Designing a minibinder against an Smr domain-containing protein

The target is an Smr domain-containing protein from Oscillospiraceae.

Target sequence: MKAITRELNLELGRPTADEALRRLEAELEAARHMNTPLLKLIHGYGSSGKGGRIRTASRKYLLAQQEKGRIAAVVPGERFTIFDETTRRALQQYPHLRQDRDLERENMGVTFVFMRRF

Starting binder sequence: QRRLEELSEELREFLYEWFEEKLEDPDEDGERLLAIFKKYRREFGSEENAEIDEALLRRIEERVRRQQQ

The predicted pose of the binder on its target:
Amino acid sequence: MKAITRELNLELGRPTADEALRRLEAELEAARHMNTPLLKLIHGYGSSGKGGRIRTASRKYLLAQQEKGRIAAVVPGERFTIFDETTRRALQQYPHLRQDRDLERENMGVTFVFMRRF
Amino acid sequence: QRRLEELSEELREFLYEWFEEKLEDPDEDGERLLAIFKKYRREFGSEENAEIDEALLRRIEERVRRQQQ
């Protein structure tokens, strides 16, 4: 079950936003190659009040990738709720996400990336 | 119009299954379930489902009472 969710902590090593973005780019290419259907990104949002530069860069990049058709759906942690249509479809396709610790938590520090259309 | 109503019913069935699953887990926070249920009732509550919704509410409230110390 967890083998289909690639959890990626983009804050490890305290990278710059550019370094984190380069890692995200590489991990997305790996996910496409390995047919990984789902990634969970942990990027934070600035616990010290600095605004979450990794979050901002990552989400901007992911939205661009979605517009290009390389990503099927992007669900920010704050929209990871049973009242969101995309989330409900994801929970039906990937039932293990119903037990994810961030469901219904509005965790602004994570983003779910779905590589396959559902 | 009928298709939108059908989608609402599918959503309701999904939510009922979701609440059932969460109530089977004793570690799930009853206060959080109650808050989610109140949002559901506000947006999707109806007289047609009132008895089912009230029964579910009672179970969630029992969870809340049991978890209070």

Nothing here is measured: the structures are computed, and each effect on binding is a judgement drawn from how a structure prediction model rates the interface.

1. We begin with K39->R, in the binder's second helix, and it scores far above the starting design. Lysine and arginine both lie against the target's F83, a loop residue, and arginine's flat guanidinium group may suit that aromatic ring better. But the whole binder also shifts. Its E5 gains a salt bridge to target R88 and its S8 a hydrogen bond to target Q92, while its F14 and W18 leave target I82. The gain may therefore owe as much to the new pose as to the arginine itself. This variant becomes the current lead.

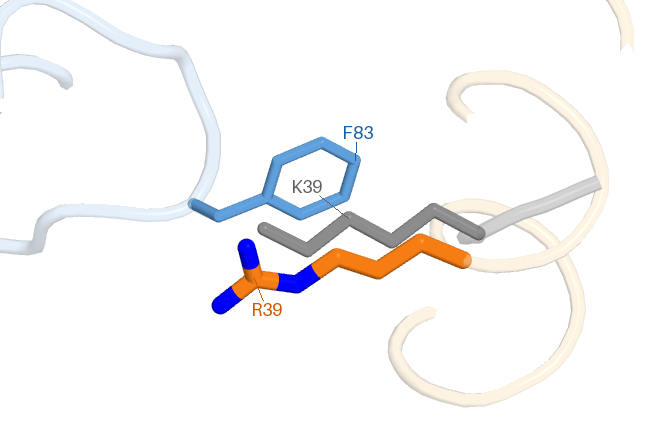
K39->R beside target F83, with the old side chain in gray, the new one in orange and target residues in blue. The close-ups each come from a single predicted structure, whose polar contacts are dashed; the discussion ignores those that don't recur across predictions.

2. Next, W18->L, in the first helix, is predicted to weaken binding sharply. The tryptophan rests against target E104, whereas leucine only grazes target I82 and R98. Elsewhere some packing is gained, but the binder loses the S8 hydrogen bond and a salt bridge from its E10 to target R98. Leucine is hydrophobic too, so the likely problem is that it lacks the reach and broad face of the indole ring. We keep W18.

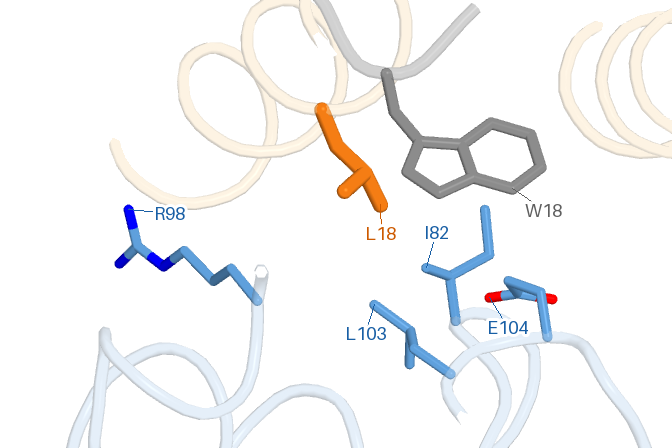
W18->L, with target I82, R98, L103 and E104.

3. With F44->L, in the second helix, the modelled interface is essentially unchanged. Phenylalanine touches target F83 and R88; leucine stays on F83 and trades R88 for I82. The salt bridge from binder E5 also disappears, at no evident net cost. An aliphatic side chain seems able to cover this hydrophobic patch, but it offers no advantage, and F44 stays.

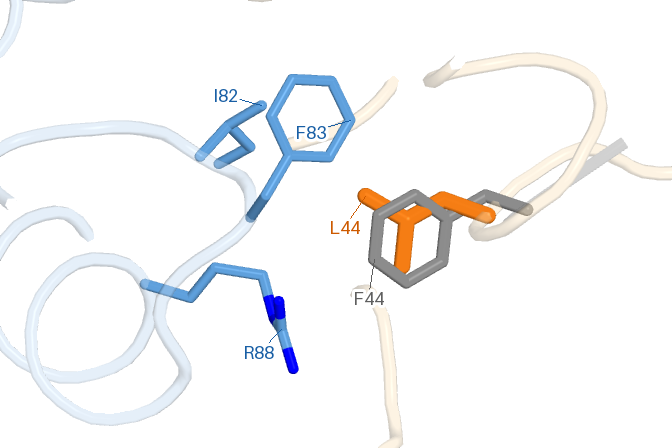
F44->L, with target I82, F83 and R88.

4. R32->L, also in the second helix, gives a poorer predicted binder. The arginine donates a hydrogen bond to the backbone of target E104 and lies along R105, despite their like charges. Leucine removes that repulsion, but it cannot make the hydrogen bond and hardly reaches either residue. The pose shifts, and binder E5 and S8 lose their polar contacts. The backbone bond probably helps hold the binder in position, and we retain R32.

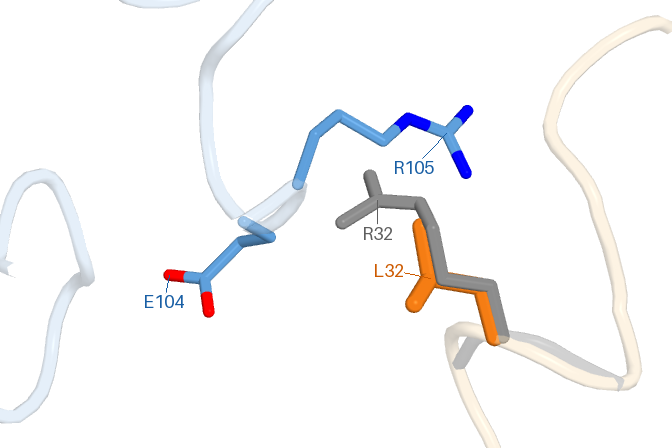
R32->L near target E104 and R105, with the old binder laid onto the new pose.

5. When we try F14->Y, in the first helix, the modelled interaction gets weaker. Tyrosine keeps phenylalanine's packing against target R98 and L103 and even adds a hydrogen bond to the R98 backbone, while binder E5 loses its salt bridge. These contacts do not readily explain the decline, though a hydroxyl may be awkward to accommodate here. An extra hydrogen bond is no guarantee of improvement, and the tyrosine is dropped.

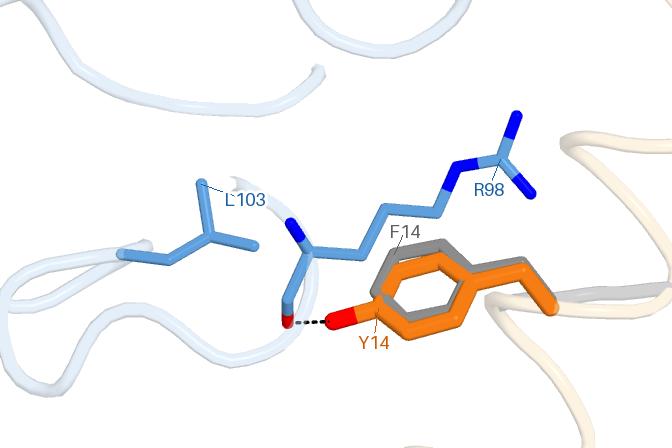
F14->Y, with target R98 and L103.

6. The pair R2->S and E28->D scores level with the current lead. Both are in binder loops. Position 2 has no lasting contact with the target as either residue, and the shorter aspartate at 28 preserves glutamate's salt bridge to target R105. With the charge pairing intact, little changes at the interface, and neither substitution is carried forward.

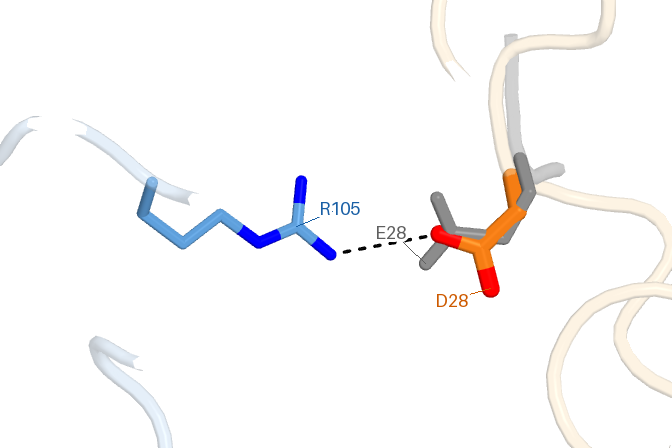
E28->D, with target R105.

7. Together, F14->M and R63->K are predicted to strengthen binding. Phenylalanine at 14 sits against target R98 and L103; methionine keeps R98 and reaches L91 and Q92 on a target helix. Binder W18 now packs against R98 and L103 and hydrogen-bonds to the R98 backbone, although the polar contacts of binder E5, S8 and E10 are lost. Perhaps a flexible, unbranched side chain leaves the tryptophan more room to settle than either aromatic ring does. Position 63, in the third helix, makes no steady target contact before or after, so methionine is the likelier cause, but it is not tested alone. Both substitutions enter the current lead.

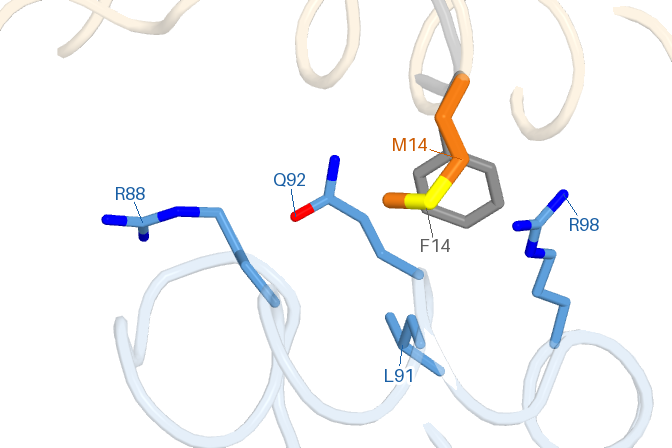
F14->M among target R88, L91, Q92 and R98, with the old binder laid onto the new pose.

8. Now take L11->E, in the first helix: the modelled interface improves. Leucine lies against target R88 and Q92. Glutamate gives up Q92, but still packs along R88 and adds a salt bridge to it. An arginine offers both a hydrocarbon stem and a charged tip, and glutamate appears to make use of both. We carry E11 into the current lead.

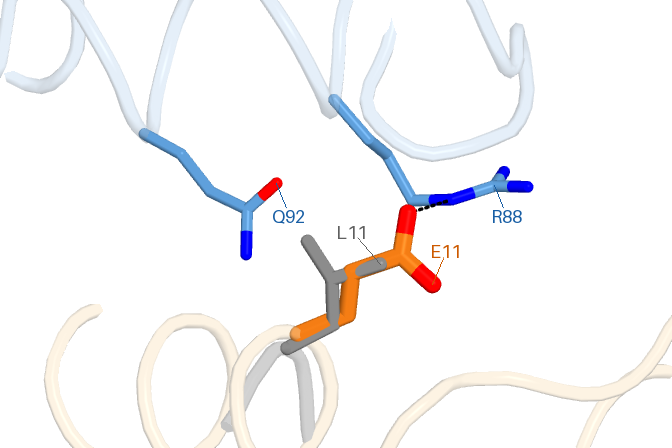
L11->E, with target R88 and Q92.

9. The variant combining E10->S and L15->A, both in the first helix, scores below the current lead. Position 10 only brushes target Q92, as glutamate or as serine. At 15, leucine packs against target I82, and alanine is too short to maintain that contact. Binder W18 also loses its packing on target R98, and a salt bridge gained between binder E28 and target R105 does not make up the difference. The missing hydrophobic bulk at 15 is the more plausible cause, though the substitutions are not separated. Neither is kept.

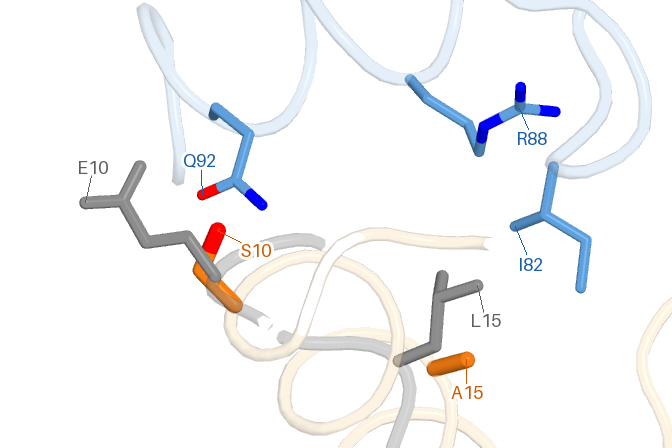
L15->A and E10->S, with target I82, R88 and Q92.

10. Introducing L7->Y with F44->W is predicted to weaken binding. At 7, in the binder's N-terminal loop, leucine rests on target R88, while tyrosine lies on R89 instead. At 44, tryptophan leaves target F83 for R88. Phenylalanine and leucine at 44 both maintain the F83 contact, so its loss is a reasonable suspect, but the tyrosine could equally contribute. The larger side chains change partners without benefit, and we stay with L7 and F44.

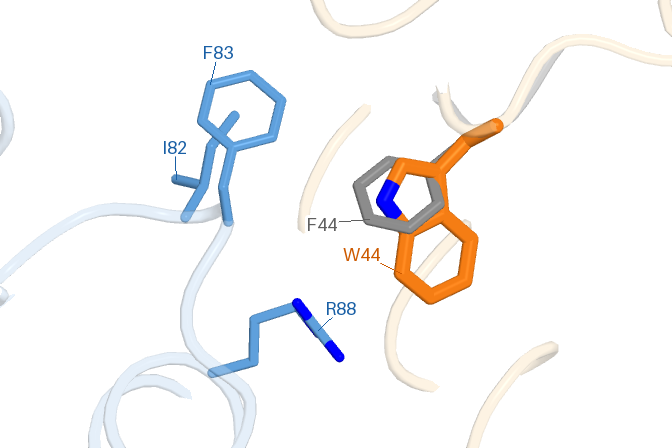
F44->W, with target I82, F83 and R88.

11. E21->A makes no appreciable difference to predicted binding. This glutamate in the first helix hydrogen-bonds to target Q99, and alanine has no steady contact at all. The bond seems to be worth little, as often happens when water can satisfy the same polar groups. The current lead keeps E21.

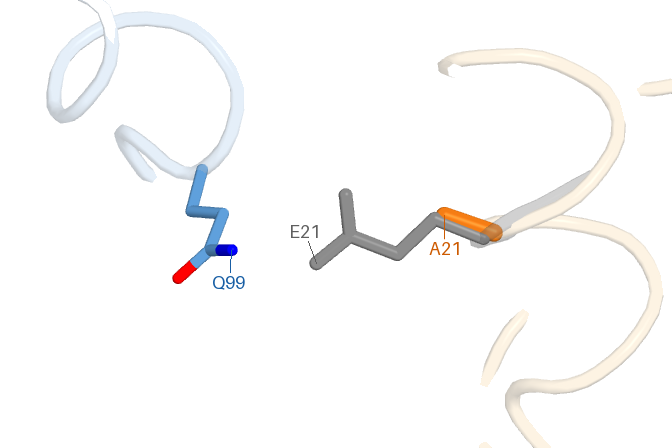
E21->A, with target Q99.

12. For E10->L, the modelled interaction is about as strong as before. Leucine, like glutamate, only skims target Q92. Exchanging a charge for a hydrophobic group probably matters little because this position is now at the fringe of the interface. That also fits L15->A being the costly part of variant 9. E10 remains.

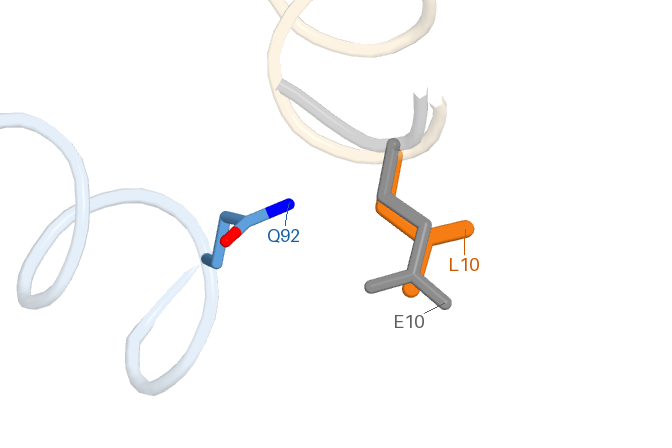
E10->L, with target Q92.

13. E5->W, in the N-terminal loop, is neither a better nor a poorer predicted binder. In the current lead, E5 again forms a salt bridge with target R88. Tryptophan loses it and finds no stable partner, while binder R2 comes near the like-charged target R89. The E5 bridge looks dispensable, perhaps because binder E11 already pairs with R88. We do not adopt the tryptophan.

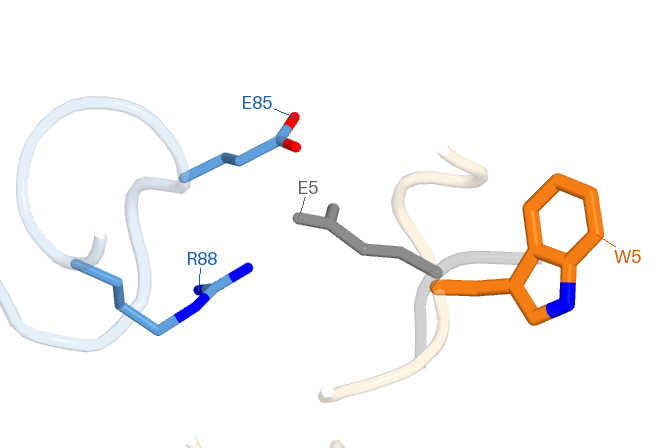
E5->W, with target E85 and R88.

14. With Y40->E and E43->P, both in the second helix, the modelled interface deteriorates drastically. In the current lead, Y40 packs against target F83 and E43 only just meets it. The variant cannot be placed on the target with confidence, so we have no new contacts to interpret. Glutamate replaces a ring with a charge beside a hydrophobic residue, and proline, lacking a backbone amide hydrogen, may disrupt the helix. Either could be responsible, and both are discarded.

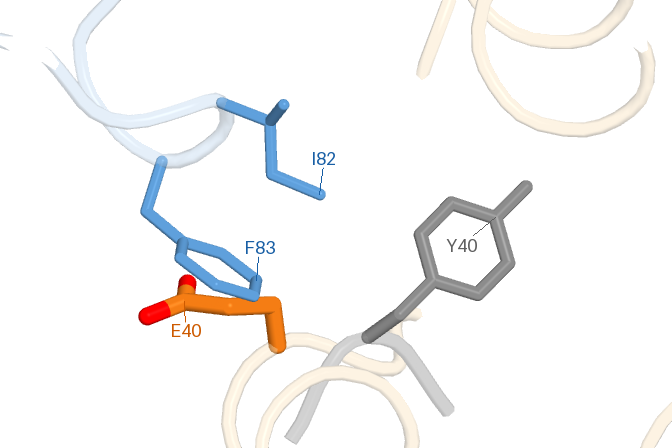
Y40->E near target I82 and F83, with the variant laid onto the earlier design's pose.

15. Y40->H, on its own, scores about the same as the current lead. Histidine lies against target F83 just as tyrosine does. A smaller, more polar ring apparently suffices, which suggests that a flat face matters more here than tyrosine's hydroxyl. With nothing gained, Y40 stays.

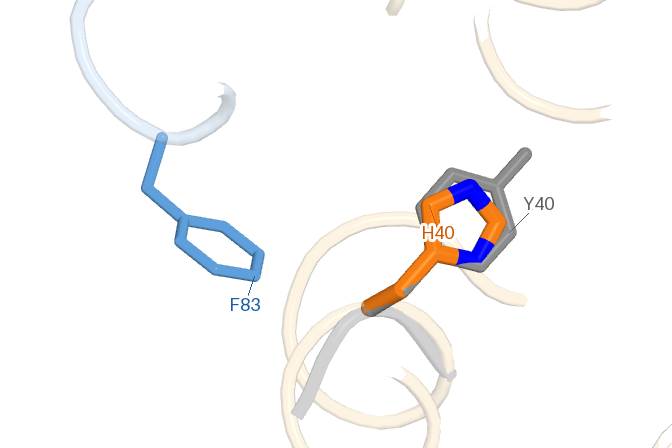
Y40->H, with target F83.

16. Pairing E5->S with I36->L leaves predicted binding much where it was. Serine gives up the salt bridge to target R88, again suggesting that position 5 is tolerant. At 36, in the second helix, leucine occupies isoleucine's place against target F83 and E104, and binder W18 picks up a contact with target I82. The two isomers seem to fill this space comparably, and the current lead is unchanged.

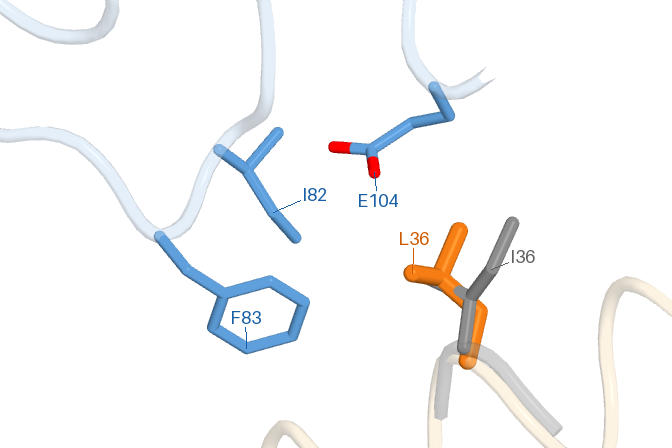
I36->L, with target I82, F83 and E104.

17. After E43->R, the modelled interface holds steady. Glutamate has only a glancing contact with target F83, and the longer arginine packs against it. Neither the added contact nor the reversed charge has a noticeable net effect, so simply surrounding F83 with more side chains does not seem to help. We keep E43.

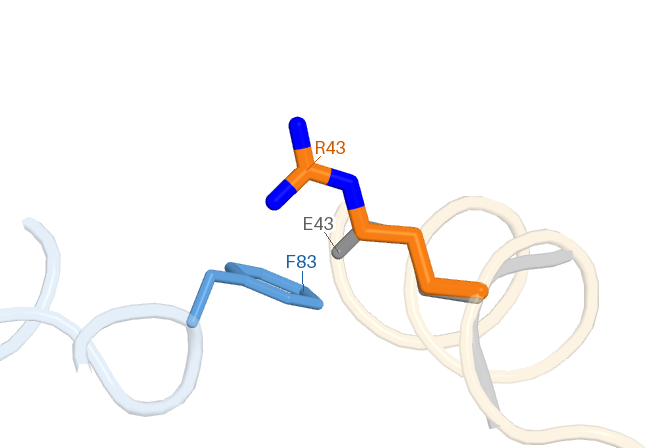
E43->R, with target F83.

18. The variant R39->Q scores on a par with the current lead. Glutamine takes over arginine's packing against target F83, so a positive charge is not required here. Both side chains end in a flat group, which lysine lacks, and that might be what suits the ring, although the pose change in variant 1 complicates the comparison. R39 is retained.

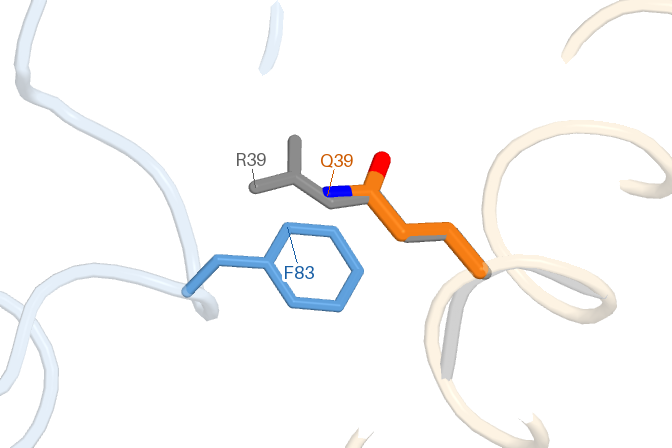
R39->Q, with target F83.

19. Under R39->E and Y40->Q, the modelled interaction gets weaker. Both new side chains still touch target F83, as the old ones do, so the contacts alone do not account for the result. A negative charge may sit poorly against the electron-rich face of F83, or position 40 may need a ring such as tyrosine's or histidine's. We cannot tell these apart, and neither substitution is kept.

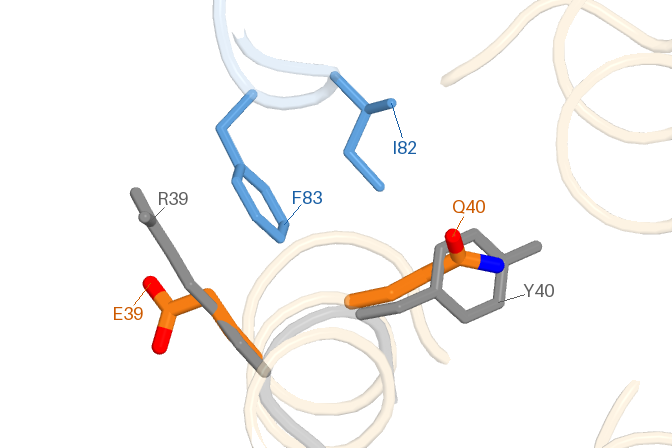
Y40->Q and R39->E, with target I82 and F83.

The best design overall is variant 8, which carries L11->E, F14->M, K39->R and R63->K. It scores far above the starting design, and its interface is predicted with confidence.

Final binder sequence: QRRLEELSEEEREMLYEWFEEKLEDPDEDGERLLAIFKRYRREFGSEENAEIDEALLRRIEEKVRRQQQ

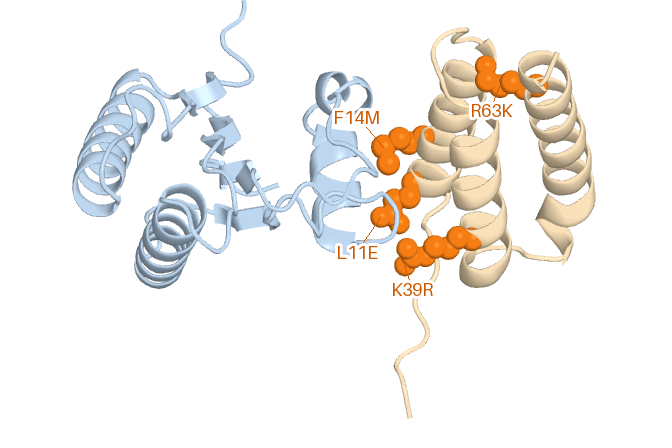
The final complex, with the target in pale blue, the binder in pale orange and the side chains that differ from the start as orange spheres.

So what does this target want? Along the binder's first helix, the predictions favor a large aromatic at 18, where tryptophan lies against target R98, L103 and E104 and hydrogen-bonds to the R98 backbone. Beside it they favor flexible methionine at 14, seen only together with R63->K, and glutamate at 11 to pair with target R88. Binder L15 and F19 cover target I82, and keeping hydrophobic bulk at 15 looks prudent.

Along the second helix, they favor arginine at 32 to reach the backbone of target E104, and a cluster around target F83: isoleucine or leucine at 36, arginine or glutamine at 39, tyrosine or histidine at 40, and phenylalanine or leucine at 44. Binder positions 5, 10 and 21 tolerate quite different side chains, and 43 accepts either charge.

The predictions argue against leucine at 18 or 32, tyrosine at 14 and lysine at 39. With less certainty, because these come only in pairs, they also discourage alanine at 15, bulky aromatics such as tyrosine at 7 with tryptophan at 44, acidic residues at 39 or 40, loss of the ring at 40, and proline within the second helix.